Interviewer: The target is RNA pyrophosphohydrolase from Pseudomonadota: MIDADGFRPNVGIILTNHQGQLLWARRVGGQDAWQFPQGGINAHESPEQALYRELHEEVGLYPQDVEILACTRGWLRYRLPHRLVRHNSLPLCVGQKQKWFLLRLLSDDARVCLENGGRAEFDDWRWVSYWYPLGKVVAFKRDVYRRALRELSLAHAQLENSNRKELSRG

The starting minibinder is: MSSRPDGYPIALIIADDPDEPGHQRRFRIYIPPDADNRERNRLLSAGLAAVDAEIGEDISWAFYWLDEAEPVDEVV

The predicted pose of the binder on its target:
Amino acid sequence: MIDADGFRPNVGIILTNHQGQLLWARRVGGQDAWQFPQGGINAHESPEQALYRELHEEVGLYPQDVEILACTRGWLRYRLPHRLVRHNSLPLCVGQKQKWFLLRLLSDDARVCLENGGRAEFDDWRWVSYWYPLGKVVAFKRDVYRRALRELSLAHAQLENSNRKELSRG
Amino acid sequence: MSSRPDGYPIALIIADDPDEPGHQRRFRIYIPPDADNRERNRLLSAGLAAVDAEIGEDISWAFYWLDEAEPVDEVV
């Protein structure tokens, strides 16, 4: 559902493992284009419902495989480059507005599955360091990634500290 | 703590100067080569926050990993 300013509502997924690394995925299509998983919020869905649907469709994980650690407070917007705007579609979509979720993986990472009954969005994935995506994402998404990663960094750091204290408990 | 940790620069940020149109400012984030992943993330978080405080959170900027030497603004 495109809003009055032309932005489509969307969720983004930042999935972290217990080493504090993030899932980083390569889009199909041979463009060597890597991103966080993301997807549109359907009519009648809450952002959390869209999160779990996209998590399964794109990454093959279920709600019991993850824990939501944090969500960005408001909408983070990016505009599409003009060449990607579909000018003959009404209402006109000029970009996305996103809520970003930081998820902790609770299951074995062997459970990640990119082929989930439909056309896969991604054909490869790997674990990367927290800030690595900022220097790799396509330019028109970089400000959203910066703001999302900055907003979620405290919760991510708190998770890393909790894991360290748990391991060092003597 | 004395000075900023010694190390190799690992990131370059290029931002439009909000006070001088047409000019850019350059920031480098330095990480000690022996920093583990947690310390690296902490130092990057602090460096990025410092750049945002200096330039303003509404200013777009380019970000490059210096170990790659290529711009990250390529269209994909």
């Amino acid at each position: 559902m495109i809003d009055a300013d032309g932005f489509r509502p969307n969720v983004g997924i930042i999935l972290t493992n217990h080493q504090g690394q993030l899932l980083w995925a390569r889009r199909v299509g041979g463009q060597d284009a890597w991103q966080f998983p993301q997807g549109g919020i359907n009519a009648h869905e809450s952002p959390e419902q869209a999160l779990y649907r996209e998590l399964h469709e794109e990454v093959g994980l279920y709600p019991q495989d993850v824990e939501i650690l944090a969500c960005t407070r408001g909408w983070l917007r990016y505009r599409l480059p003009h060449r990607l705007v579909r000018h003959n579609s009404l209402p006109l979509c000029v970009g996305q507005k996103q809520k970003w979720f930081l998820l902790r993986l609770l299951s074995d990472d062997a459970r990640v599955c990119l082929e989930n009954g439909g056309r896969a969005e991604f054909d490869d994935w790997r674990w990367v360091s927290y800030w690595y995506p900022l220097g790799k994402v396509v330019a028109f998404k970089r400000d959203v990634y910066r703001r999302a990663l900055r907003e979620l960094s405290l919760a991510h750091a708190q998770l890393e500290n909790s894991n360290r204290k748990e391991l060092s408990r003597g | 703590m004395s000075s900023r940790p010694d190390g190799y620069p690992i990131a370059l940020i290029i931002a439009d100067d909000p006070d001088e149109p047409g000019h850019q400012r350059r920031f480098r984030i330095y990480i000690p080569p022996d920093a583990d992943n947690r310390e690296r993330n902490r130092l990057l978080s602090a460096g990025l926050a410092a750049v945002d405080a200096e330039i303003g959170e509404d200013i777009s900027w380019a970000f490059y990993w210096l170990d790659e030497a290529e711009p990250v603004d390529e269209v994909v």

Designer: Every structure and outcome here is a computed view of the interface, not a laboratory measurement.

Interviewer: The binder's Trp65, on strand 3, lies against target Trp131, Tyr132 and Gly135 and hydrogen-bonds to the Tyr132 backbone. Is binding better after Trp65→Leu, or not?

Designer: It's predicted to be worse. Leucine keeps only the packing with Tyr132, and the binder's Ser45 and Leu48 lose contacts too. The broad indole probably helps seat this whole patch.

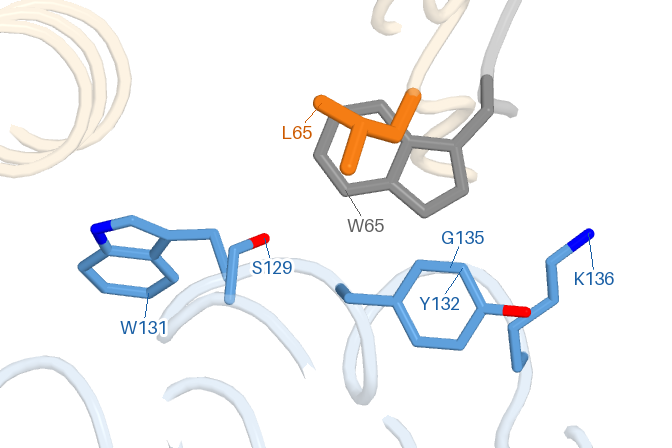
Trp65→Leu, with the old side chain gray, the new one orange and target residues, including Trp131, Tyr132 and Gly135, blue. Each close-up shows one of several predicted models, with close polar atoms joined by dashes; the description keeps to bonds found in a majority of the models.

Interviewer: Trp61, in a binder loop, rests on target Leu134 and Arg146. What does Trp61→Ile do?

Designer: It greatly enhances predicted binding, and this candidate becomes the parent. Isoleucine keeps Arg146 but leaves Leu134, and binder Asn41 loses a backbone hydrogen bond to target Trp131. Those losses don't explain the gain; perhaps the smaller side chain fits more easily.

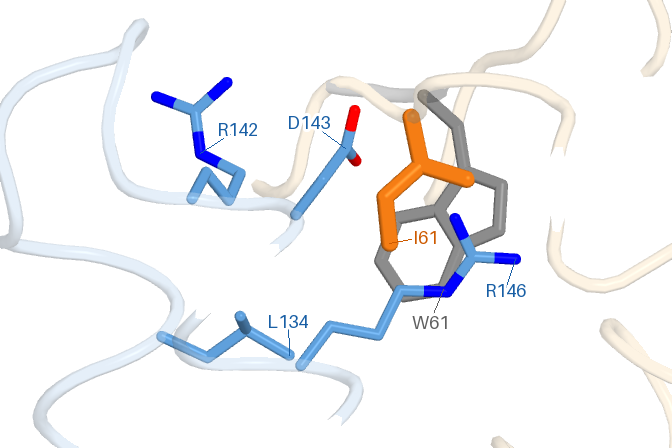
Trp61→Ile beside target Leu134, Arg142, Asp143 and Arg146.

Interviewer: In the same loop, Ile59 makes a backbone hydrogen bond to target Arg146. Is Ile59→Ala tighter or looser than the parent?

Designer: Neither; predicted affinity is about the same, so Ile59 stays. The bond survives, and binder Glu57 adds a backbone bond to Arg146. The side chain at 59 seems to matter little.

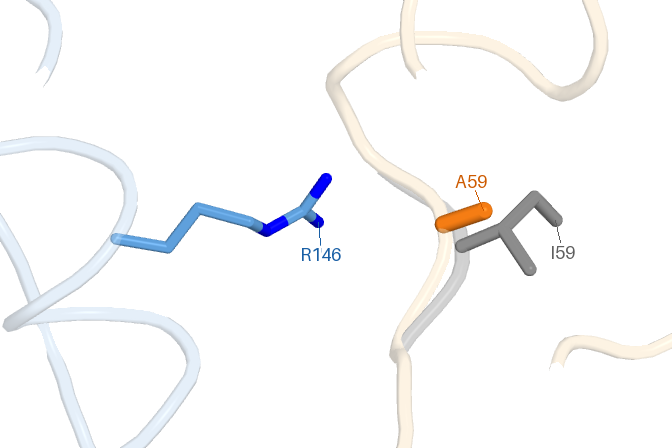
Ile59→Ala beside target Arg146.

Interviewer: Asp52, on the binder's helix 1, forms salt bridges with target Arg146 and Arg150 and leans on the latter. How would binding shift with Asp52→Tyr?

Designer: It would likely weaken sharply. The prediction cannot place the binder reliably, so new contacts are unknown. A bulky, neutral ring presumably cannot replace a negative charge between arginines.

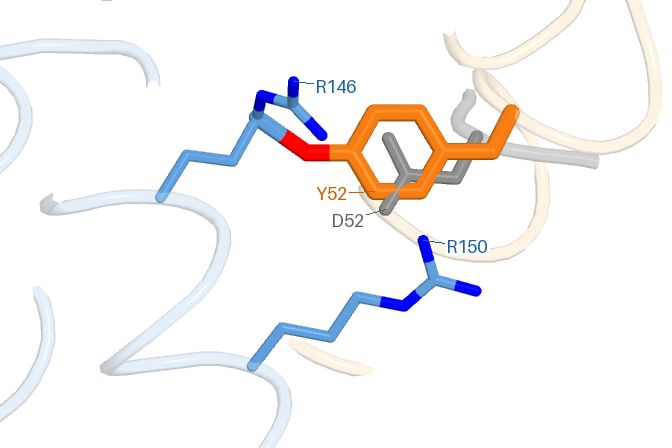
Asp52→Tyr with target Arg146 and Arg150.

Interviewer: Asp52→Asn puts a similarly sized amide by those arginines. Is binding better, or not?

Designer: It's far worse in the prediction, again without a dependable pose. Since asparagine keeps roughly the same shape, the missing charge is the likely cause.

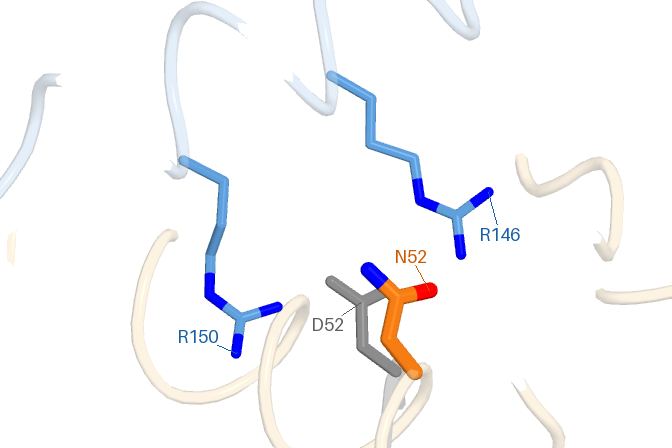
Asp52→Asn laid onto the parent's pose, with target Arg146 and Arg150.

Interviewer: On the same helix, Asn41 now touches target Tyr130 and hydrogen-bonds to target Glu160. What does Asn41→Val do?

Designer: It severely impairs predicted binding and leaves the binder's placement uncertain. Valine's side chain cannot hydrogen-bond, and its branching suits helices poorly; either could contribute.

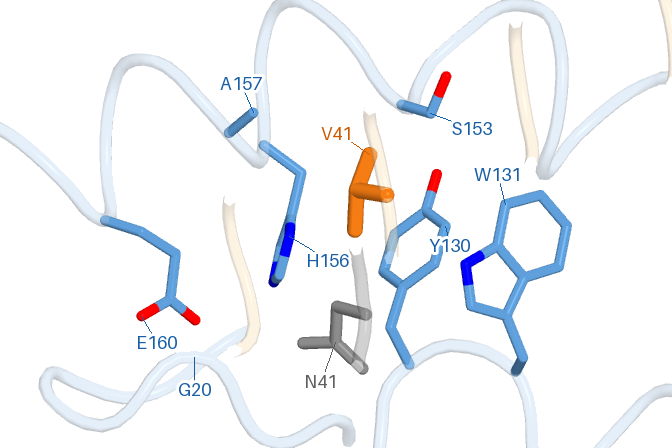
Asn41→Val among target residues including Tyr130, Trp131 and Glu160.

Interviewer: Back at the binder's salt bridges to target Arg146 and Arg150, is Asp52→Arg tighter or looser?

Designer: Much looser, by prediction, with no trustworthy pose. A positive charge would probably repel the arginines, though losing the carboxylate is what all three replacements share.

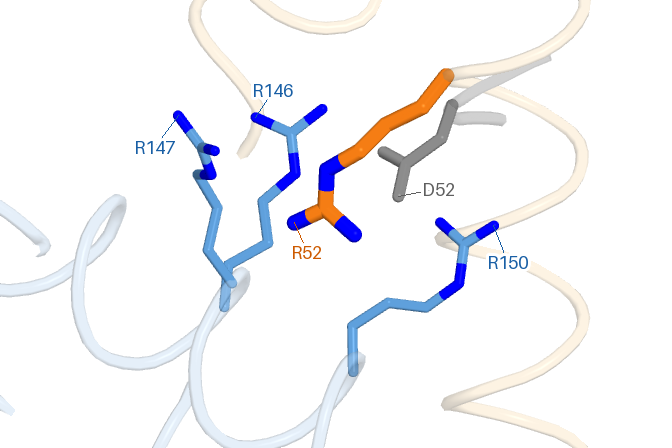
Asp52→Arg laid onto the parent's pose, with target Arg146, Arg147 and Arg150.

Interviewer: How would binding shift with Asn41→His, replacing the amide that meets target Tyr130 and Glu160?

Designer: It would likely weaken greatly. Histidine touches target Tyr130, Ser153 and His156 and hydrogen-bonds to His156, but the Glu160 bond disappears, and binder Ser45 loses its hold on target Trp131. Taken with valine, this suggests the site needs asparagine's particular size and bonding geometry.

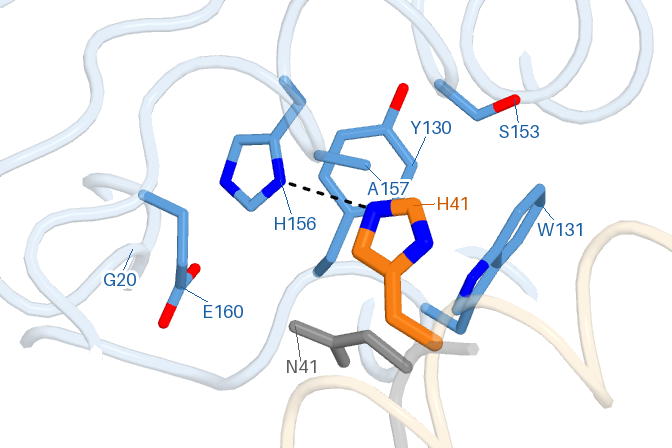
Asn41→His among target residues including Tyr130, Ser153, His156 and Glu160.

Interviewer: Phe63, on the binder's strand 3, sits against target Leu134 and Gly135. Is binding better after Phe63→Tyr?

Designer: No, it's predicted to be far worse, and no reliable arrangement emerges. The added hydroxyl may lack room, or be buried without a hydrogen-bonding partner.

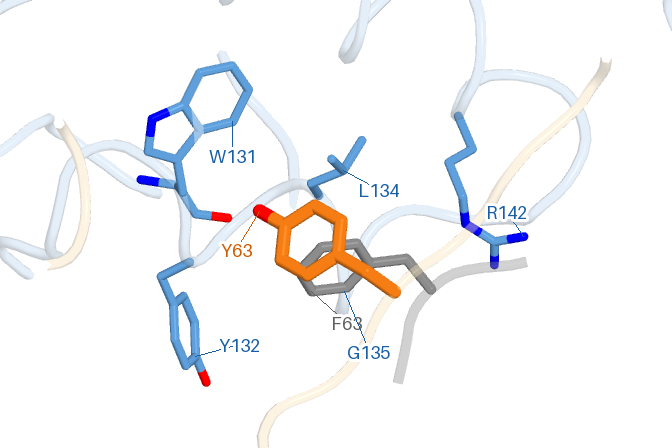
Phe63→Tyr laid onto the parent's pose, near target Leu134, Gly135 and Arg142.

Interviewer: Its neighbor Ala62 only grazes target Arg142. What does Ala62→Leu do?

Designer: It leaves predicted binding essentially unchanged and isn't kept. Leucine also just brushes Arg142, so the extra bulk apparently finds little to engage.

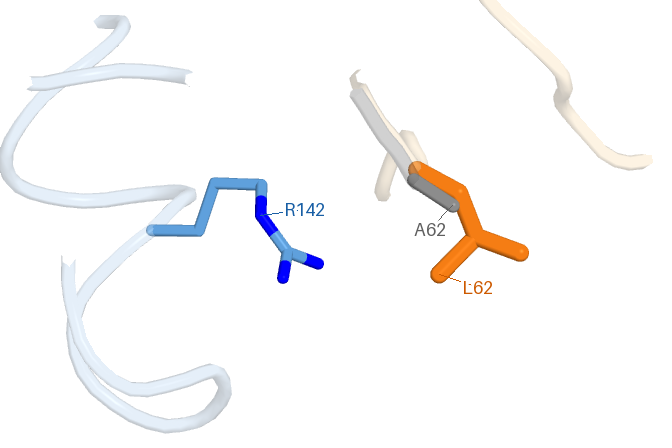
Ala62→Leu near target Arg142.

Interviewer: Pro5, in a binder loop, has no consistent contact with the target. Is Pro5→Glu tighter or looser?

Designer: Tighter, in the prediction, and it joins Ile61 in the new parent. Glu5 only skims target Arg126 and Tyr132, but binder Asp6 now hydrogen-bonds to the backbone and side chain of target Ser129 and rests against Tyr132. Removing proline may free the loop to settle there, and attraction to Arg126 could help.

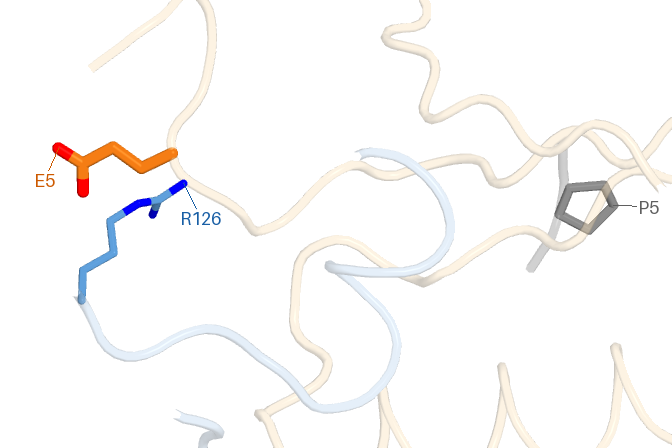
Pro5→Glu near target Arg126, with the old binder laid onto the new pose.

Interviewer: Ala15, on the binder's strand 1, makes no lasting target contact. How would binding shift with Ala15→Ser?

Designer: It would likely weaken a great deal, with the pose becoming uncertain. Interface contacts don't explain this. Possibly the polar hydroxyl disturbs the binder's own packing.

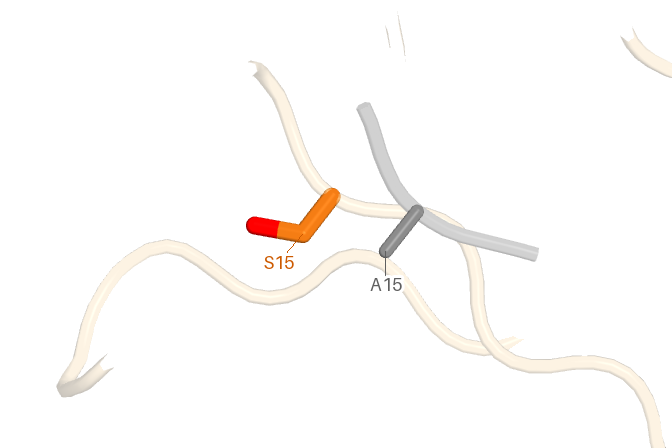
Ala15→Ser, with no target residue close enough to draw.

Interviewer: Leu48, on the binder's helix 1, nestles against target Trp131 and Leu134. Is binding better after Leu48→Lys, or not?

Designer: It's computed to be far worse, and the binder has no convincing placement. Burying a charge against those hydrophobic side chains is probably too costly.

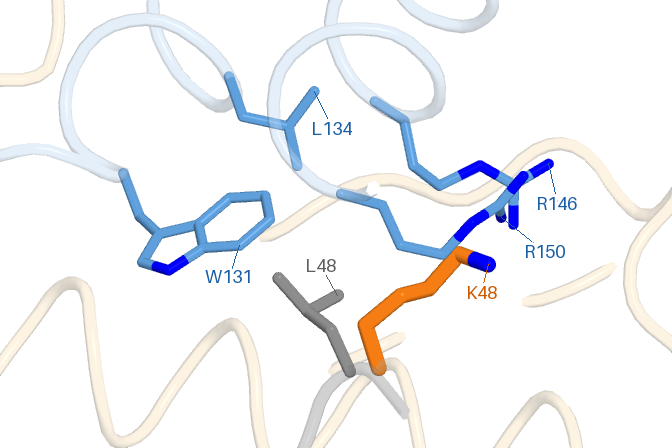
Leu48→Lys laid onto the parent's pose, with target Trp131, Leu134, Arg146 and Arg150.

Interviewer: The parent's Ile61 touches target Arg146 and now makes a backbone hydrogen bond to target Arg142. What does the reverse mutation, Ile61→Trp, do?

Designer: It strongly impairs predicted binding, so Ile61 stays. Tryptophan regains target Leu134, and binder Asn41 and Asp52 recover contacts, but the Arg142 bond goes, as do binder Asp6's contacts with target Ser129 and Tyr132. The large ring may shift how the whole binder sits.

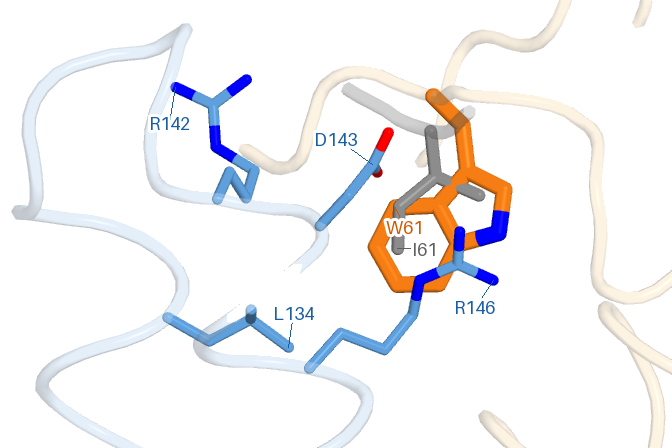
Ile61→Trp beside target Leu134, Arg142, Asp143 and Arg146.

Interviewer: Glu70, in a binder loop, has no regular partner on the target. Is Glu70→Gln tighter or looser?

Designer: Neither; modelled affinity roughly matches the parent's, and Glu70 stays. Glutamine finds no partner either, so this charge seems unimportant.

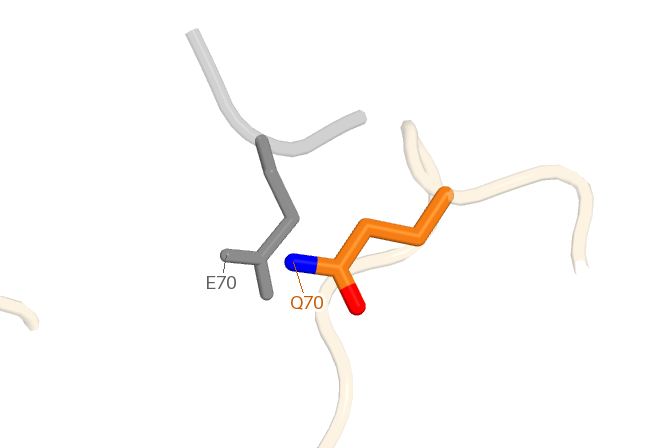
Glu70→Gln, with the old binder laid onto the new pose and no target residue near enough to draw.

Interviewer: The binder's loop residue Glu74 also lacks a stable target contact. How would binding shift with Glu74→Met?

Designer: It would probably not shift, and the mutation isn't kept. Methionine doesn't engage the target either, presumably because this position lies outside the interface.

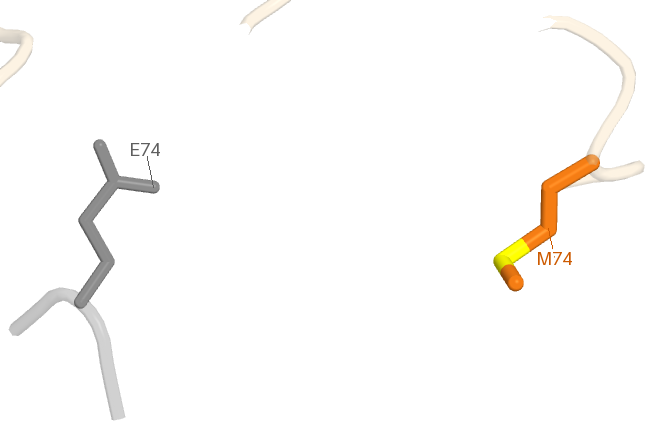
Glu74→Met, with the old binder laid onto the new pose and no target residue near enough to draw.

Interviewer: Which candidate comes out best overall?

Designer: The one carrying Pro5→Glu + Trp61→Ile, which has a confidently modelled interface and is predicted to bind far better than the start: MSSREDGYPIALIIADDPDEPGHQRRFRIYIPPDADNRERNRLLSAGLAAVDAEIGEDISIAFYWLDEAEPVDEVV

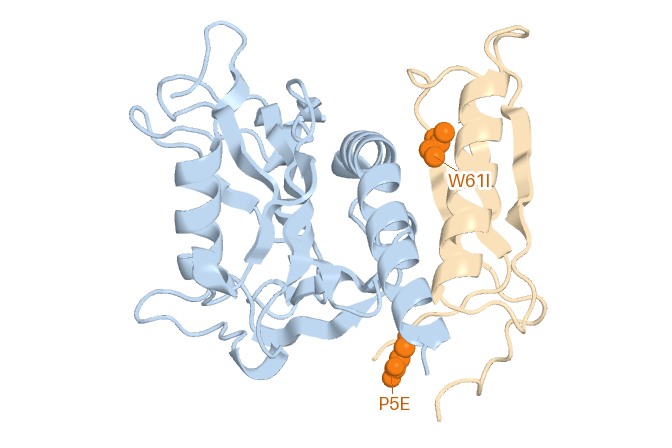
The final complex, with the target pale blue, the binder pale orange and the side chains from Pro5→Glu + Trp61→Ile as orange spheres.

Interviewer: What does this target want from a binder?

Designer: The predictions favor hydrophobic cover for target Trp131, Tyr132, Leu134 and Gly135, supplied by binder Leu48, Phe63 and Trp65. Beside that patch, they favor a negative charge at binder position 52, facing target Arg146 and Arg150, and asparagine at 41, bonding to target Tyr130 and Glu160. In the binder's loops, they prefer isoleucine to tryptophan at 61, and glutamate to proline at 5, which seems to let Asp6 reach target Ser129.

The mutations tried at binder positions 59, 62, 70 and 74 make little difference. The predictions argue against removing the charge at 52, putting lysine at 48, adding a hydroxyl at 63, shrinking Trp65 to leucine, or trading Asn41 for valine or histidine. They also favor keeping Ala15, even though it lies away from the target.